# Fitting a nanobody to a helix-turn-helix regulator

A tyrosine on a target loop sits at the centre of this site, ringed by nanobody side chains. The target is a helix-turn-helix transcriptional regulator from Eubacteriales. All structures and binding outcomes here are predictions about the interface, untested by experiment.

Target sequence: MASIKDEIAKNLHYYRKKNNMTQKQLAEQLGVKNTAVSNWENGLNSIDIETLYKVCKVLGVTFNDMYGVYAIDLIADISRRERYILSAYRSKRDMQAAVDKLLDIGGSEKDGEPPQD

Starting nanobody: EVQLAESGGGLVEPGGSLRLSCAASGRIDDINGMGWGRQAPGKQRELVATIQPTGNTRYVDSVKGRFTISRDNAKNTVYLQMNSLKPEDTAVYYCNAFHGVTYYGNVSSWGQGTQVTVSS

This is the structural model for those sequences.
Amino acid sequence: MASIKDEIAKNLHYYRKKNNMTQKQLAEQLGVKNTAVSNWENGLNSIDIETLYKVCKVLGVTFNDMYGVYAIDLIADISRRERYILSAYRSKRDMQAAVDKLLDIGGSEKDGEPPQD
Amino acid sequence: EVQLAESGGGLVEPGGSLRLSCAASGRIDDINGMGWGRQAPGKQRELVATIQPTGNTRYVDSVKGRFTISRDNAKNTVYLQMNSLKPEDTAVYYCNAFHGVTYYGNVSSWGQGTQVTVSS
């Protein structure tokens, strides 16, 4: 039975590769040594929670994706229009970054900005 | 757009088996986890089993040892082998996909559901 550490290691490798990043590139984004990323992916070391949060932000995945533990969306009473909007968003991959920016989602550019009102 | 096409539901006796299938098509490149949920009459929908592209699986406790989720990444198809079925397993079973669009959370896509009825 695989440990959570081993499952996270597999997911880290998978999502890093899916993002076309080397271990070095990921380490630089996280401010850690290359050996730290290698040790995580080989199941040698655990990732602390604060670093795992940064990993999720850099790779564009959730904690749930990294743990392999999913939950039913509590907003499952989404309207038909909302489902259509989500479906359109999913189908228009080339537009997703623009929509995210327009809606202030995933905005690492906004982390240093003062709050509005 | 992603389409989830479910099959394999039906009526079965207690102790029996069913195998559910769900094929994903359309825009599937942002699908991370896949799985099965179920909703019994008068109850909230619950996740039953999930599987990642890496092969990692999770099950709700009530089905452990009886249900097995598997995934064929080449076919973008997920399966649920349901053994030793009990009347408590009676529900509409929904295929779902978890999209990893950004770090703000997963968004679920759901199929139309397939009825599983376990009765003597």

Numbering runs sequentially along each chain, rather than by an antibody scheme. Each round mutates the parent, the best design so far, and is judged against it.

## Round 1: Phe98Glu

The binder's Phe98, in CDR3, rests against target Tyr70. Is the Phe98Glu variant predicted to hold the target more tightly?

Seemingly not; its grip loosens sharply, and the parent stays. No reliable bound arrangement emerges. Glutamate probably removes a ring-to-ring contact while burying a charge that prefers water.

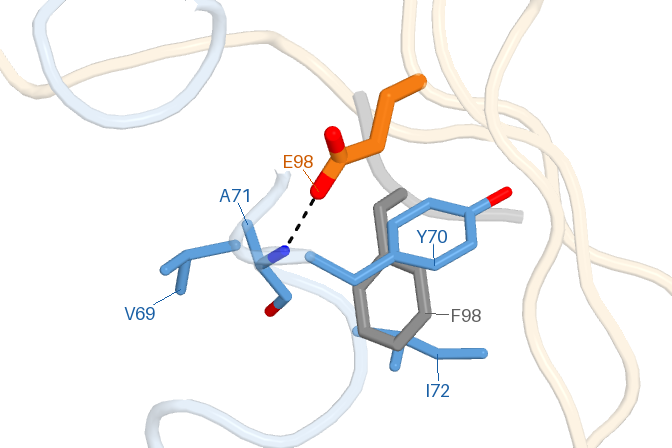
Phe98Glu, with the old side chain gray, the new one orange, and target Val69, Tyr70, Ala71 and Ile72 blue. Throughout, dashed lines are the polar contacts of just the one model drawn; only those that persist from model to model count as bonds in the text.

## Round 2: Tyr104Val

Tyr104 in CDR3 only grazes target Ile105. How does Tyr104Val rate for predicted binding?

Neutral, most likely, so it is set aside. Valine finds no lasting partner, and binder Asn32 loses its hydrogen bond to target Lys18. The ring apparently contributes little here.

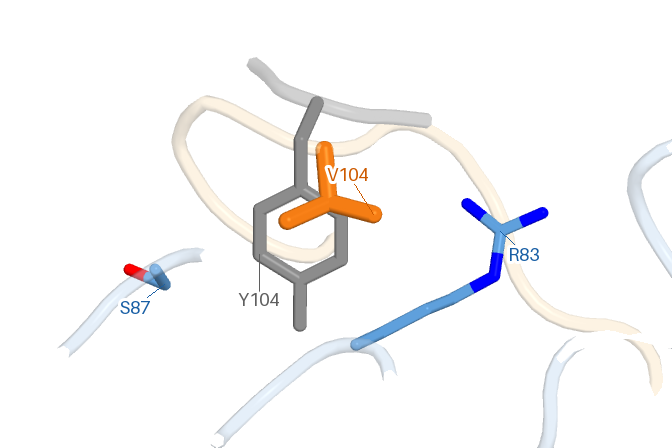
Tyr104Val near target Arg83 and Ser87, with the parent overlaid on the new pose.

## Round 3: Gln52Thr

Gln52 in CDR2 hydrogen-bonds to the target's Asn11 and Asp65 backbone, and lies against its Gly68. Is predicted binding preserved in Gln52Thr?

Yes, essentially, and the parent stays. The shorter threonine keeps only the Gly68 contact. Binder Arg45, Leu47 and Arg58 also lose contacts with target Ile72, Tyr70 and Tyr67, respectively. Why these losses cost so little is unclear.

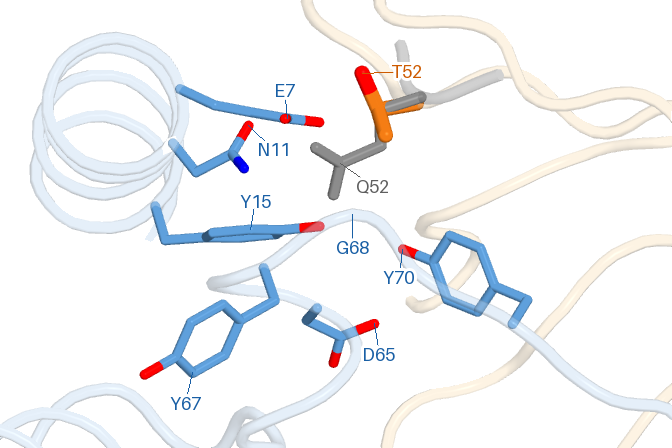
Gln52Thr among target Asn11, Asp65, Gly68 and Tyr70.

## Round 4: Gly100Leu

Gly100 in CDR3 brushes target Gly60 and Asp65. Does Gly100Leu tighten the modelled grip?

Seemingly not; it stays similar, and glycine is kept. Leucine reaches target Val61, while the backbone hydrogen bond to target Tyr70 passes from binder Gly33 to Asn32. Asn32 loses its bond to target Lys18, and binder Asn106 its packing against target Thr62. Gains and losses may cancel.

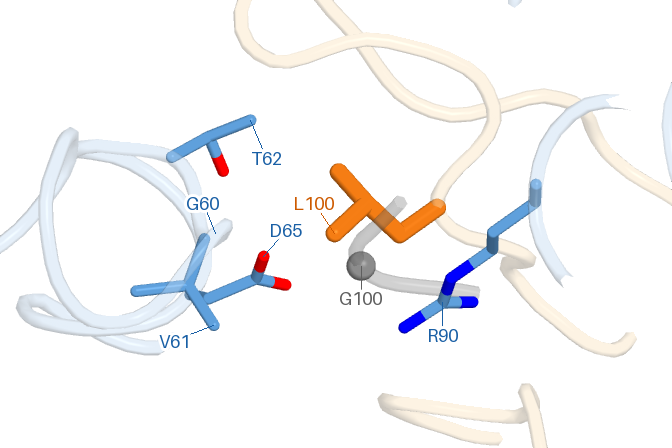
Gly100Leu beside target Gly60, Val61, Thr62 and Asp65.

## Round 5: Tyr104Arg

Binder Tyr104 still just skims target Ile105. How does Tyr104Arg rate as a change to computed binding?

Beneficial, most likely, and the variant becomes the parent. Arginine only brushes target Thr62, but the binder shifts. Its Asn32 gains backbone hydrogen bonds to target Tyr15 and Tyr70, Gly33 loses its bond to Tyr70, and Gln52 settles against that ring. Since valine was neutral, the benefit probably depends on arginine and this repositioning, rather than on removing tyrosine.

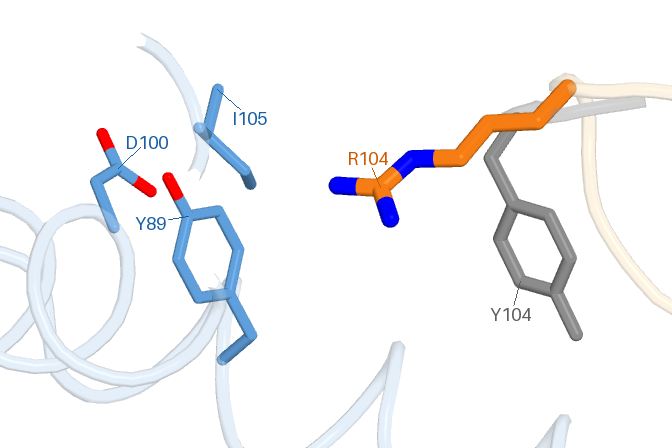
Tyr104Arg with target Tyr89, Asp100 and Ile105.

## Round 6: Arg27Ser

Arg27 in CDR1 has no consistent target partner. Is binding expected to survive Arg27Ser?

Yes, essentially unchanged, and the parent stands. Serine makes only glancing contact with target Ser87, suggesting a peripheral position.

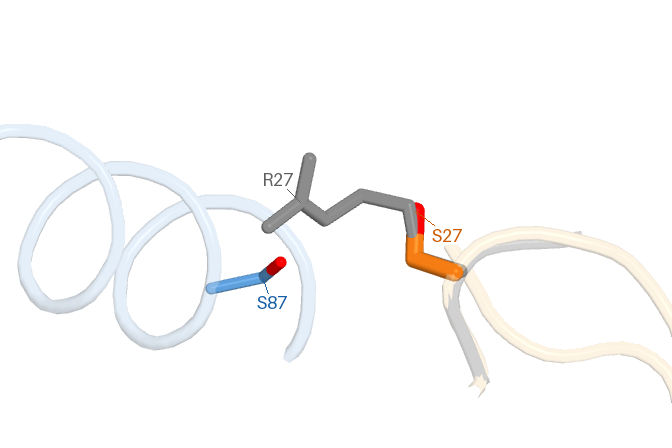
Arg27Ser near target Ser87, with the parent overlaid on the new pose.

## Round 7: Gly100His

Binder Gly100 lies just within reach of target Gly60 and Asp65. Is the Gly100His variant predicted to hold on more tightly?

Seemingly not; its grip loosens, and the mutation is dropped. Histidine leans on target Gly60 and hydrogen-bonds to its backbone, but binder Asn32 loses its backbone bonds to target Tyr15 and Tyr70. As with leucine, added bulk seems to disturb CDR1, here without enough compensation.

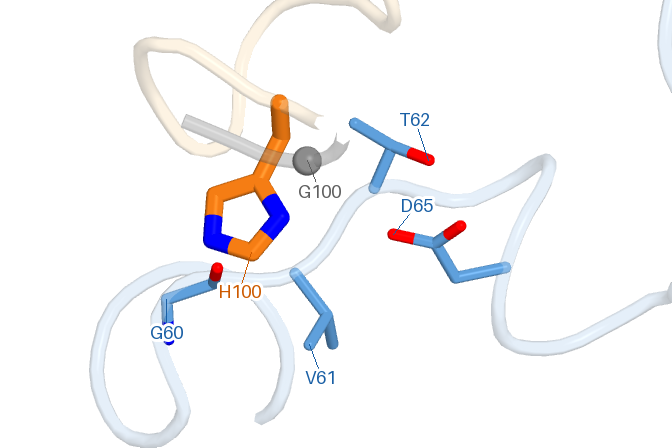
Gly100His near target Gly60, Val61, Thr62 and Asp65, with the parent overlaid on the new pose.

## Round 8: Asn32Tyr

Asn32 in CDR1 nestles against target Tyr15 and Asp65, hydrogen-bonds to Asp65, and makes backbone bonds with Tyr15 and Tyr70. How does Asn32Tyr rate for predicted binding?

Very harmful, most likely, so asparagine stays. The variant cannot be placed on the target with confidence. A large ring probably cannot fit where the small amide meets the aspartate.

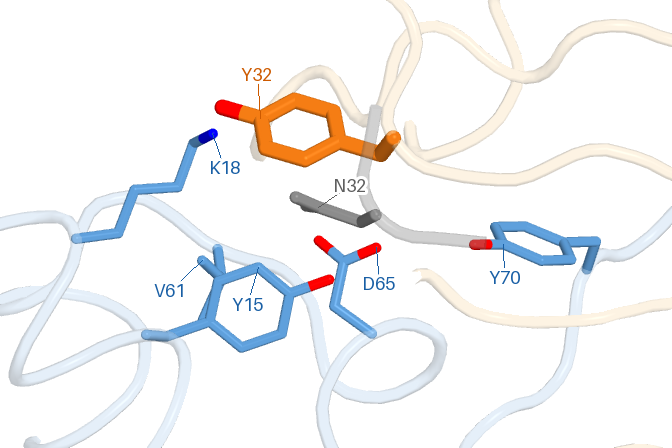
Asn32Tyr among target Tyr15, Lys18, Asp65 and Tyr70.

## Round 9: Asn106Val

Asn106 in CDR3 hydrogen-bonds to target Thr62 and Asp65 and sits against Thr62 and Tyr70. Is modelled binding preserved in Asn106Val?

No, it is greatly reduced, and the parent remains. No dependable pose is found. Valine is similar in size, but its side chain cannot hydrogen-bond, which likely leaves the target's polar groups unsatisfied.

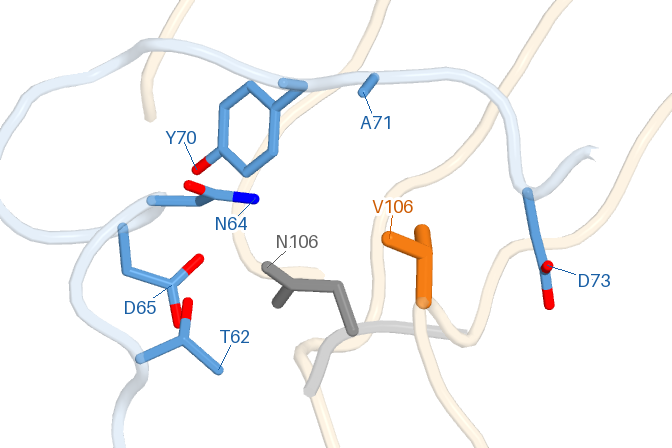
Asn106Val overlaid on the parent's pose, near target Thr62, Asp65 and Tyr70.

## Round 10: Gly105Phe

Gly105 in CDR3 lightly touches target Thr62. Does Gly105Phe give a tighter predicted hold?

Seemingly yes, and this variant becomes the parent. Phenylalanine also only grazes Thr62, so the contacts do not explain the gain. Replacing a flexible glycine may steady the loop beside binder Asn106.

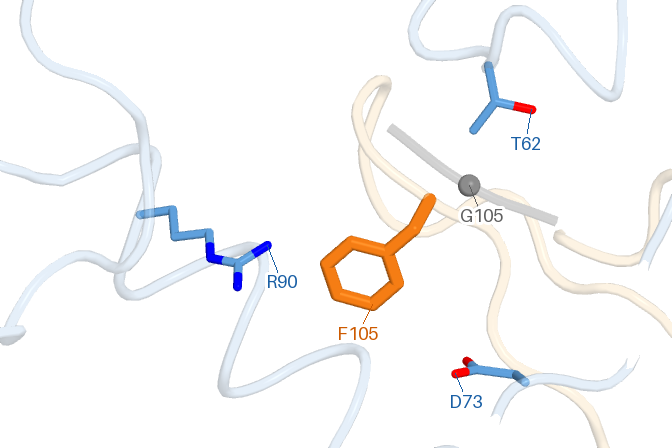
Gly105Phe with target Thr62, Asp73 and Arg90.

## Round 11: Arg104Gly

In this parent, binder Arg104 lies against target Glu113. How does Arg104Gly rate for computed binding?

Strongly harmful, most likely, so arginine is retained. Glycine merely skims target Thr62, and neighbouring binder Tyr103 lets go of target Tyr53, Cys56 and Lys57. Arginine's positive charge plausibly suits the glutamate, while glycine may leave the loop too mobile to position Tyr103.

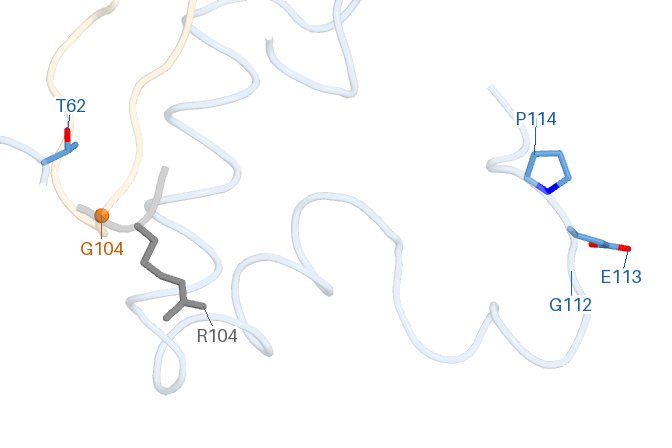
Arg104Gly with target Thr62, Gly112, Glu113 and Pro114.

## Round 12: Tyr103Trp

Tyr103 in CDR3 covers target Tyr53, Cys56 and Lys57. Is predicted binding preserved in Tyr103Trp?

Yes, essentially preserved, and tyrosine stays. Tryptophan keeps target Tyr53 and Lys57 and trades Cys56 for Gly60. Either broad aromatic face seems to suit this helix end.

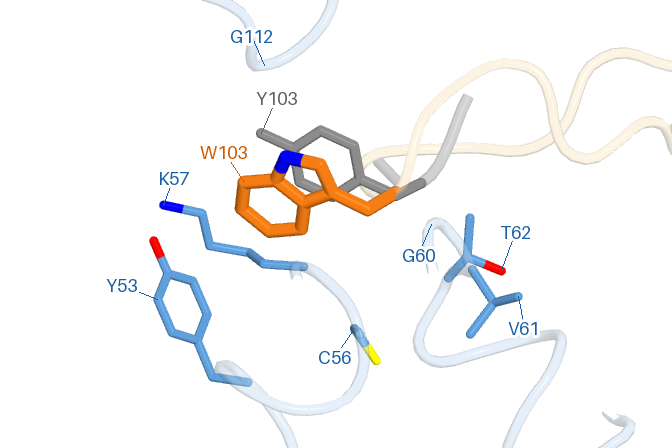
Tyr103Trp beside target Tyr53, Cys56, Lys57 and Gly60.

## Round 13: Phe98Leu

Binder Phe98 still meets target Tyr70. Is the Phe98Leu variant expected to grip more tightly?

Seemingly not; its hold is far looser, and the parent stands. Leucine still touches Tyr70, but the binder moves. Its Arg45 and Leu47 lose target Ile72 and Ala71, respectively, and its Gln52 loses the bond to target Asn11, although Arg58 gains one to the target's Gly68 backbone. Together with the glutamate result, this suggests that the flat ring sets the binder's seating in a way hydrophobicity alone cannot.

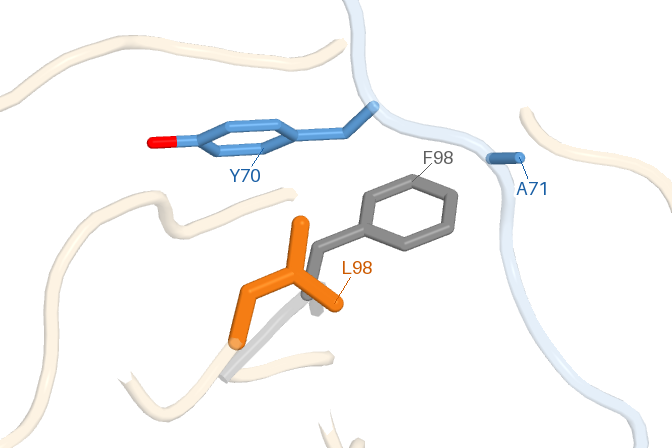
Phe98Leu beside target Tyr70 and Ala71.

## Round 14: Asp29Met

Asp29 in CDR1 makes a backbone hydrogen bond to target Lys18. How does Asp29Met rate for modelled binding?

Harmful, most likely, and it is not kept. The backbone bond survives, binder Ile31 adds another to Lys18, and binder Tyr103 gains a hydrogen bond to target Tyr53. These contacts do not explain the decline, though losing a negative charge near the lysine might.

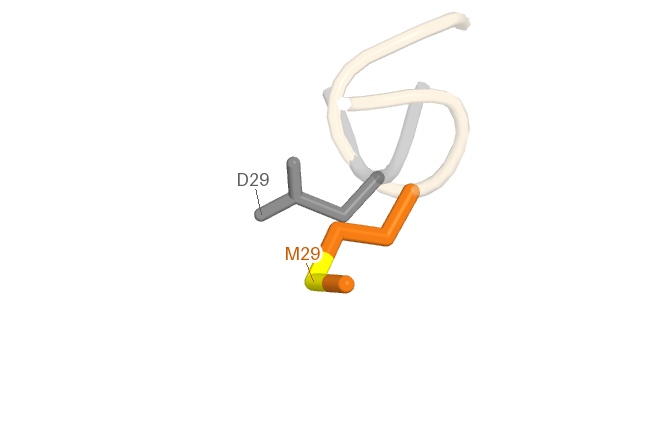
Asp29Met with the parent overlaid on the new pose and no target residue close enough to draw.

## Round 15: Tyr103Thr

Binder Tyr103 spans target Tyr53, Cys56 and Lys57. Is computed binding preserved in Tyr103Thr?

No, it is reduced, and the parent stays. Threonine reaches only Lys57. Given that tryptophan is tolerated, this patch probably needs a large side chain to cover it.

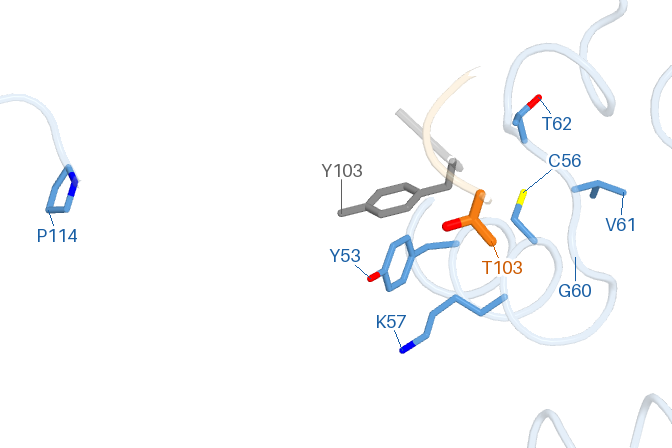
Tyr103Thr beside target Tyr53, Cys56 and Lys57.

## Round 16: Ile31Met

Ile31 in CDR1 has only faint contact with target Lys18. Does Ile31Met tighten the predicted grip?

Seemingly not; it loosens, so isoleucine stays. Methionine makes the same faint contact, leaving the loss unexplained. Branched isoleucine may support the loop's shape better.

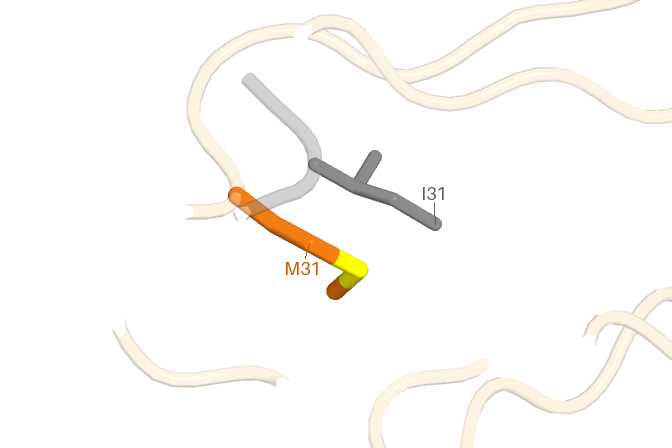
Ile31Met, with no target residue close enough to draw.

## What this target wants

The best design is the round 10 variant, carrying Tyr104Arg/Gly105Phe. Its predicted binding is far better than that of the starting nanobody, although confidence in its modelled interface is only moderate.

Final nanobody: EVQLAESGGGLVEPGGSLRLSCAASGRIDDINGMGWGRQAPGKQRELVATIQPTGNTRYVDSVKGRFTISRDNAKNTVYLQMNSLKPEDTAVYYCNAFHGVTYRFNVSSWGQGTQVTVSS

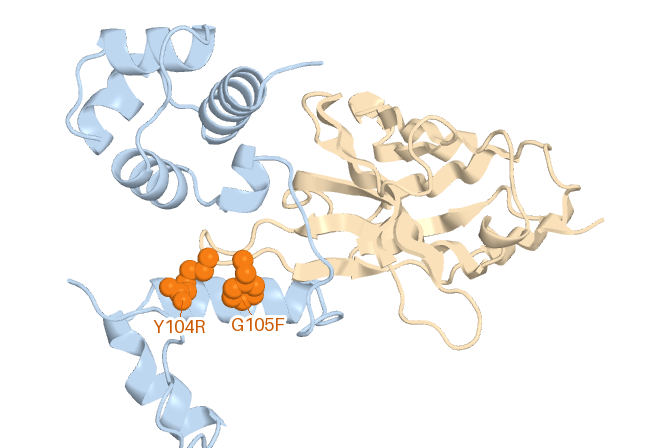
The final complex, with the target pale blue, the binder pale orange and the Tyr104Arg/Gly105Phe side chains as orange spheres.

The predictions favor a binder built around target Tyr70, with an aromatic ring at binder position 98 and small amides at 32 and 106 that hydrogen-bond to target Asp65. Framework residues Arg45, Leu47 and Trp110 meet target Ile72, and binder Arg58 forms a salt bridge with target Glu7, though no mutation tests these directly.

In CDR3, they favor a broad aromatic at 103, arginine at 104 and phenylalanine over glycine at 105. In CDR1, Asp29 and Ile31 fare better than methionine. Binder positions 27 and 52 tolerate the small polar replacements tried, while enlarging Gly100 brings no predicted gain.

The changes to avoid most are removing the ring at 98, crowding position 32, giving up the amide at 106 and putting glycine at 104.